Designing a minibinder against ribosomal protein bS6

The target was the small ribosomal subunit protein bS6 from Bacillota.

Target sequence: MNKYEVMFIAKPLEEAEVDPIVELVSNLLTKNGCTIEKVDRWGKRHLAYPVKKQADGYYVLINFEGEPDVIKEIDRVIKIHDTILKHLIVKIDE

Starting binder: DIEAAKRAAYKSPEAFIRAMERVLRAASPETRRRLIDEFREFIGRAPVSRSDRRQFIQGLLELMQ

This is the structural model for those sequences.
């Protein structure tokens, strides 16, 4: 098990519409055997550059642990969803 | 210079983000992809606070295309 952080920027929707997106990512992690440590919603923030014609984005940070062999699949599935503008997964070496 | 950017991380998140931007902006698209991977790995290994690391991640994420 390795420690990871994923930060993603969703379309700048209201909280009720973001909830399913956060749940989708959270379920993807647990479906792949990951353990979620914390979900931190940063909320709507202005983007330095527009992404997919959006000037704002909704930032979410998730700390999780998982096996390295599932990260590529998690990365691929997140990329497919059009409500997620950008994401970045980082392995945390402690 | 990527090494100068890595050294800036120990000064402040702002210094690191500025250095990353300079390096990535100067790079070709092919080189930019490689440098993004190097920054991602560095961010995960750097002996910095959790708060600083989150700012590094945010900065790199925003600079990615």
């Amino acid at each position: 098990m390795n420690k990871y952080e994923v930060m993603f920027i969703a379309k700048p929707l209201e909280e009720a519409e973001v909830d399913p997106i956060v749940e989708l990512v959270s379920n993807l992690l647990t479906k792949n055997g990951c353990t979620i440590e914390k979900v931190d919603r940063w909320g709507k923030r202005h983007l330095a550059y527009p992404v997919k014609k959006q000037a704002d984005g909704y930032y979410v940070l998730i700390n999780f642990e998982g096996e390295p062999d599932v990260i590529k699949e998690i990365d691929r599935v997140i990329k497919i969803h059009d409500t997620i503008l950008k994401h970045l997964i980082v392995k945390i070496d402690e | 210079d990527i090494e100068a950017a890595k050294r800036a991380a120990y000064k402040s998140p702002e210094a690191f983000i500025r250095a990353m931007e300079r390096v990535l902006r100067a790079a070709s698209p092919e080189t930019r992809r490689r440098l993004i991977d190097e920054f991602r790995e560095f961010i995960g290994r750097a002996p910095v606070s959790r708060s600083d690391r989150r700012q590094f991640i945010q900065g790199l994420l925003e600079l990615m295309q």

All complexes were computer models, so the structures and binding outcomes were predicted, not measured.

The first design carried Met64Trp, in the binder's C-terminal tail. Met64 lay against target Leu88 and made a backbone hydrogen bond to target Lys86. The result was a predicted loss, and the starting binder remained the current lead. Tryptophan kept the hydrogen bond but not the packing, which suggested that a flexible side chain fitted against Leu88 better than a rigid ring.

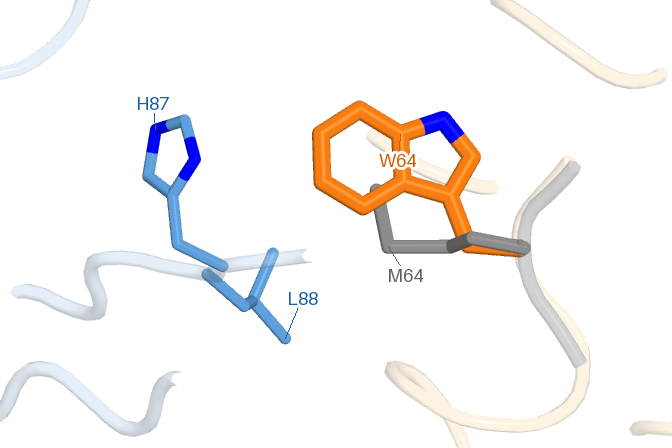
Met64Trp near target His87 and Leu88, with the old side chain in gray, the new one in orange and target residues in blue. Here and below, any dashes link polar atoms that lie close in one sampled model; only those that persist from model to model count as bonds in the text.

Glu62Val, in helix 4, replaced a glutamate that hydrogen-bonded to target Tyr59 and, through its backbone, to target Lys86. This design was expected to be a weaker binder. Valine made backbone hydrogen bonds to target Tyr49 and Lys86, and binder Gln58 gained contact with Tyr59. Its side chain could not hydrogen-bond to the tyrosine, however, which probably explained the loss.

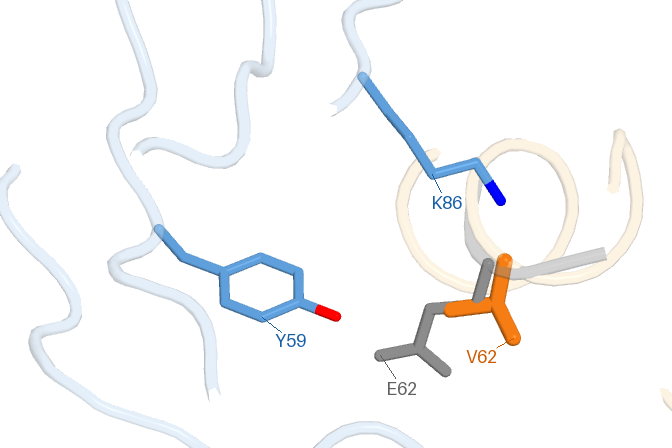
Glu62Val beside target Tyr59 and Lys86.

Ile57Asn changed a helix 4 residue that nestled against target Glu5, Met7 and Val90. A large predicted loss followed. Asparagine hydrogen-bonded to Glu5 and still touched Met7, but lost Val90. A polar bond was apparently a poor exchange for hydrophobic packing on the target's sheet.

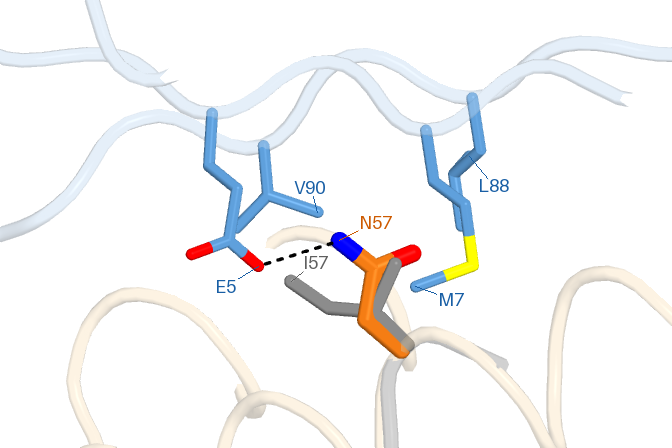
Ile57Asn among target Glu5, Met7, Leu88 and Val90.

Gln58Ala shortened the neighboring residue, which rested on target Met7 and Trp42. Predicted binding was about the same, and the mutation was not kept. Alanine reached both residues, so the glutamine amide seemed dispensable.

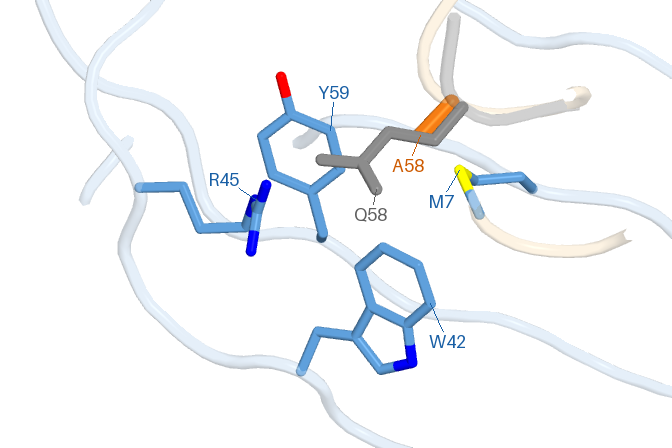
Gln58Ala with target Met7, Trp42, Arg45 and Tyr59.

The next design combined Arg45Tyr + Arg54Ser. Binder Arg45, in helix 3, touched target Asp93. Binder Arg54, in helix 4, formed salt bridges with target Glu5 and Asp40, lay against target Trp42 and Leu61, and hydrogen-bonded to target Asn63. The prediction was essentially unchanged, and the current lead stood. Tyr45 still touched Asp93, while Ser54 retained only a hydrogen bond to Glu5 and contact with Trp42. Binder Gln58 gained target Tyr59, and binder Arg53 lost target Ile92. The Arg54 network may have been worth less than it looked, although the mutations could have offset each other.

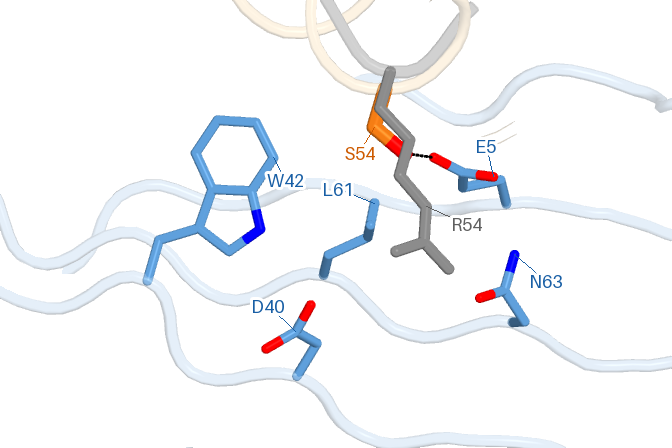
Arg54Ser with target Glu5, Asp40, Trp42, Leu61 and Asn63.

Gly44Glu added a side chain where helix 3 made a backbone-to-backbone hydrogen bond with target Asp93. The design was expected to be a much weaker binder. Glutamate met target Val90 and Lys91 and bonded to the Lys91 backbone, but the Asp93 bond disappeared. Binder Arg40, Arg45 and Arg53 also lost contact with target Val90, Asp93 and Ile92, respectively. Glycine probably allowed a close approach that a side chain obstructed.

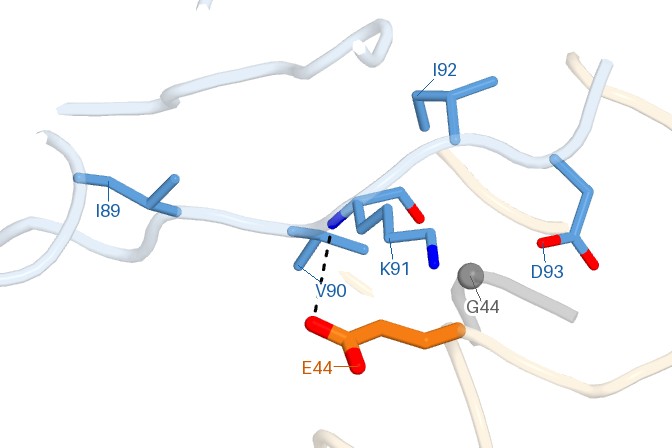
Gly44Glu along the target segment from Ile89 to Asp93.

Glu62Asp shortened the acidic residue that bonded to target Tyr59 and Lys86. It brought a predicted gain and became the current lead. Aspartate preserved both hydrogen bonds and also packed against Tyr59. The shorter side chain plausibly held its carboxylate more snugly at the tyrosine, with less flexibility to lose on binding.

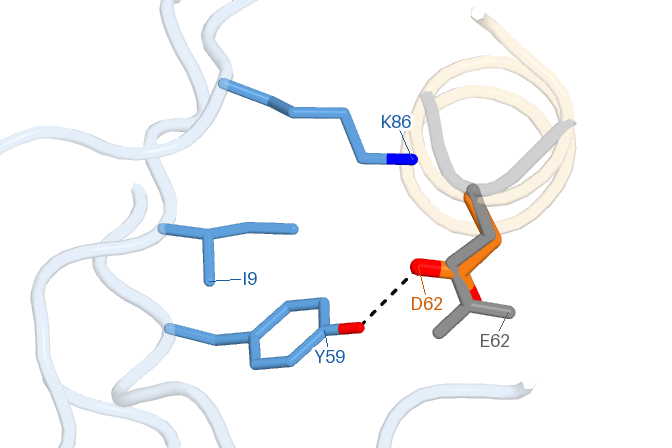
Glu62Asp with target Ile9, Tyr59 and Lys86.

Arg53Lys + Leu63Ala altered helix 4, where Arg53 leaned on target Ile92 and Leu63 only grazed target Tyr49 and Lys86. The pair gave a predicted loss. Lysine hardly reached Ile92, and alanine kept just a faint contact with Tyr49. Reduced packing was a plausible cause, but neither mutation could be singled out.

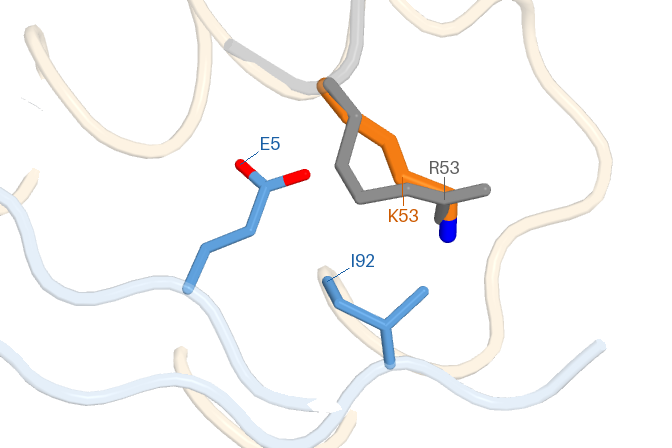
Arg53Lys near target Glu5 and Ile92.

Gly44Tyr + Arg54His replaced the glycine bonded to target Asp93 and an arginine that, in the current lead, contacted target Asp40, Trp42, Leu61 and Asn63 while lying near the like charge of target Lys38. The predicted loss was large. The binder could not be placed reliably on the target, so there were no new contacts to interpret. Crowding at position 44 would have fitted the Gly44Glu result, though histidine might have contributed.

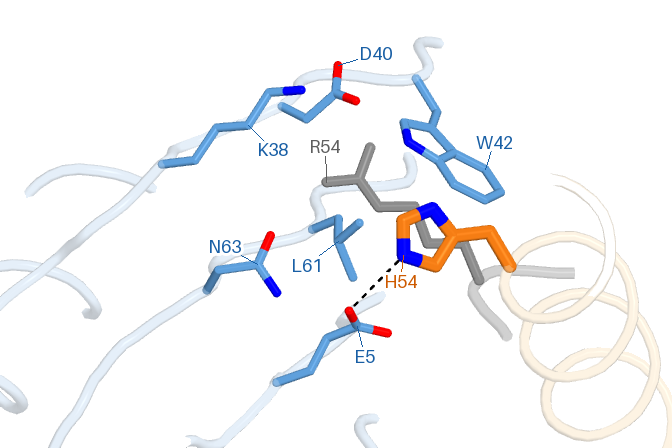
Arg54His with target Glu5, Lys38, Asp40, Trp42, Leu61 and Asn63.

Pro47Lys + Gln58Ala changed a binder loop residue with no lasting target contact and the glutamine that now rested on target Met7, Trp42 and Tyr59. This design was expected to be a stronger binder, and both mutations were carried forward. Lys47 made no stable contact, while Ala58 kept Met7 and Trp42 but lost Tyr59. The contacts did not explain the gain. Gln58Ala alone had been neutral, but in an earlier background, so the credit could not be assigned.

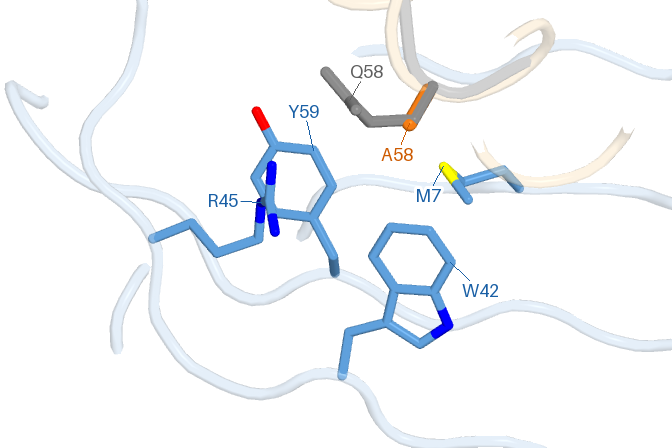
Gln58Ala near target Met7, Trp42, Arg45 and Tyr59.

Arg54Pro + Ile57Val + Ala58Ser + Leu60Ile reworked the face of helix 4. Arg54 had contacted target Asp40, Trp42 and Leu61, and Ile57 had touched target Glu5, Met7 and Val90. Ala58 had rested on target Met7 and Trp42, and Leu60 on target Leu88. The combination produced a predicted loss. Proline kept the packing but not the Asp40 salt bridge, valine reached only Val90, and Ser58 and Ile60 retained the old contacts. Thinner packing at position 57 or proline's tendency to disturb helices could have been responsible.

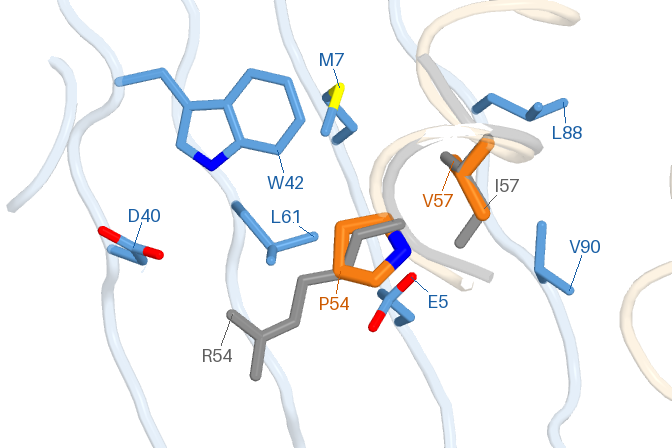
Arg54Pro and Ile57Val with target Glu5, Met7, Asp40, Trp42, Leu61, Leu88 and Val90.

In Asp1Ser + Ile2Val + Asp37Glu + Arg54Ala, the first three mutations lay at the binder's N-terminus and in helix 3, at sites without persistent target contacts. Arg54 paired with target Asp40 and touched target Trp42 and Leu61, but sat close to target Lys38. A predicted gain made this design the current lead. Ala54 touched only Trp42, the other new residues made no stable contacts, and binder Arg40 gained a hydrogen bond to the backbone of target Ile89. Relief of repulsion from Lys38 and alanine's preference for helices may have helped, although no mutation was tested alone.

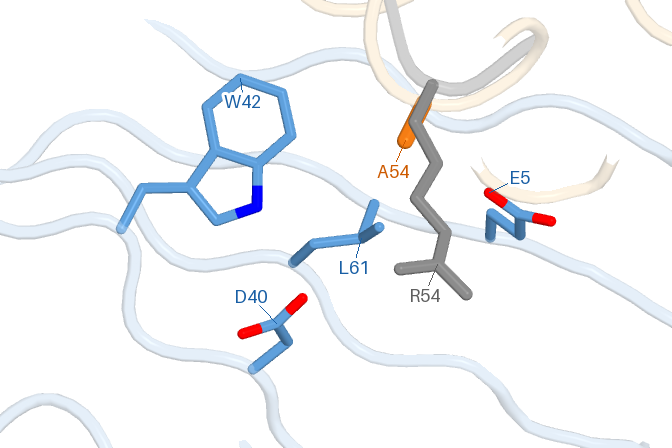
Arg54Ala with target Glu5, Asp40, Trp42 and Leu61.

Leu35Ala trimmed a helix 3 residue that had no consistent contact with the target. Predicted binding hardly moved, and the current lead was retained. Alanine likewise made no stable contact, consistent with a position outside the interface.

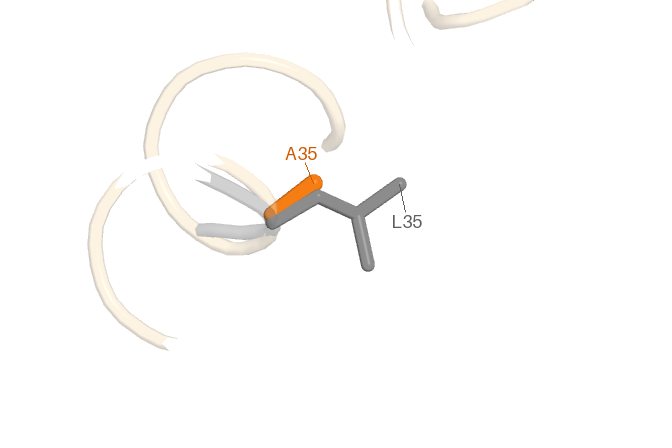
Leu35Ala, with no target residue near enough to be shown.

Asp62Phe put an aromatic ring in place of the aspartate that engaged target Tyr59 and Lys86. The outcome was a large predicted loss. The binder shifted, and phenylalanine settled against target Leu47, Val51, Lys53, Gln54 and Ala55. Binder Glu14 picked up target Tyr49, but binder Leu61 lost its backbone hydrogen bond to Lys86. As with valine, new contacts apparently could not replace the polar anchor at Tyr59.

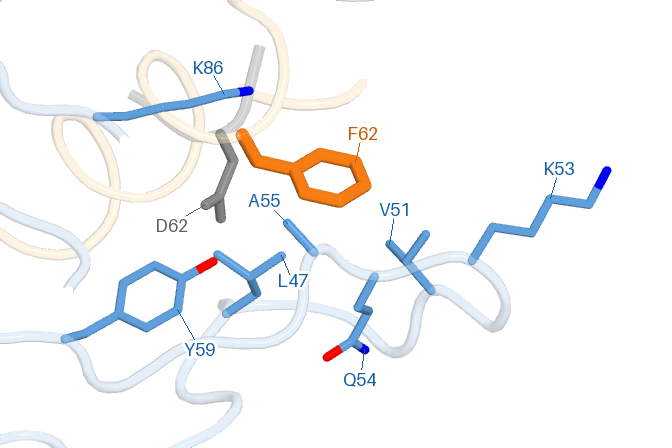
Asp62Phe with target Leu47, Val51, Lys53, Gln54, Ala55, Tyr59 and Lys86.

Gly44Tyr + Ile57Asp changed both the glycine bonded to target Asp93 and the isoleucine seated on target Glu5, Met7 and Val90. A far weaker binder was expected. Tyrosine hydrogen-bonded to target Lys91 and lay along Lys91, Ile92 and Asp93, but the backbone bond was gone, as was the contact of binder Arg45 with Asp93. Aspartate touched target Leu88 and Val90, lost Met7 and brought its negative charge near Glu5. Crowding and repulsion probably both mattered, given the earlier single mutations at these sites.

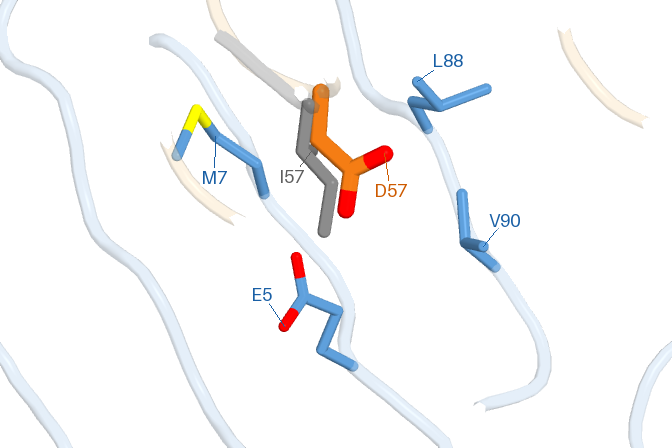
Ile57Asp among target Glu5, Met7, Leu88 and Val90.

Arg50Ser replaced a helix 4 arginine that formed a salt bridge with target Glu37. There was no appreciable predicted change, and the mutation was not adopted. Serine had no lasting target contact, so the salt bridge seemed to add little, as is common when water competes for the charges.

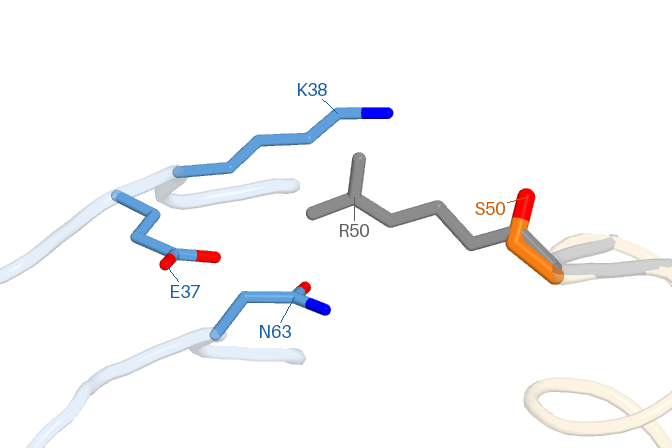
Arg50Ser near target Glu37, Lys38 and Asn63.

The best design overall carried Asp1Ser + Ile2Val + Asp37Glu + Pro47Lys + Arg54Ala + Gln58Ala + Glu62Asp. It was expected to be a much stronger binder than the starting sequence, and its interface was modeled with confidence.

Final binder: SVEAAKRAAYKSPEAFIRAMERVLRAASPETRRRLIEEFREFIGRAKVSRSDRAQFIAGLLDLMQ

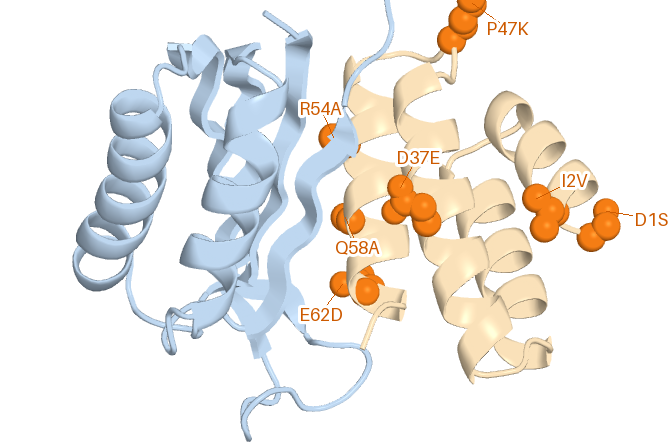
The final complex, with the target in pale blue, the binder in pale orange and side chains that differ from the start as orange spheres.

The predictions favored a binder that laid hydrophobic side chains across the target's sheet. Binder Ile57 covered target Met7 and Val90, while binder Leu60 and Met64 met target Leu88. Binder Leu61, which was never varied, reached target Met7, Ile9 and Lys86 through Leu88. Polar anchors flanked this patch: a short acidic side chain at binder position 62 for target Tyr59, backbone hydrogen bonds to target Lys86, binder Arg40 at the backbone of target Ile89, and glycine at binder position 44 for the backbone of target Asp93. Alanine sufficed at binder positions 54 and 58 beside target Trp42, and binder Arg53 was retained against target Ile92, whereas the salt bridges from positions 50 and 54 appeared dispensable. On the binder, the predictions disfavored large side chains at 44, polar or acidic ones at 57, hydrophobic ones at 62 and tryptophan at 64.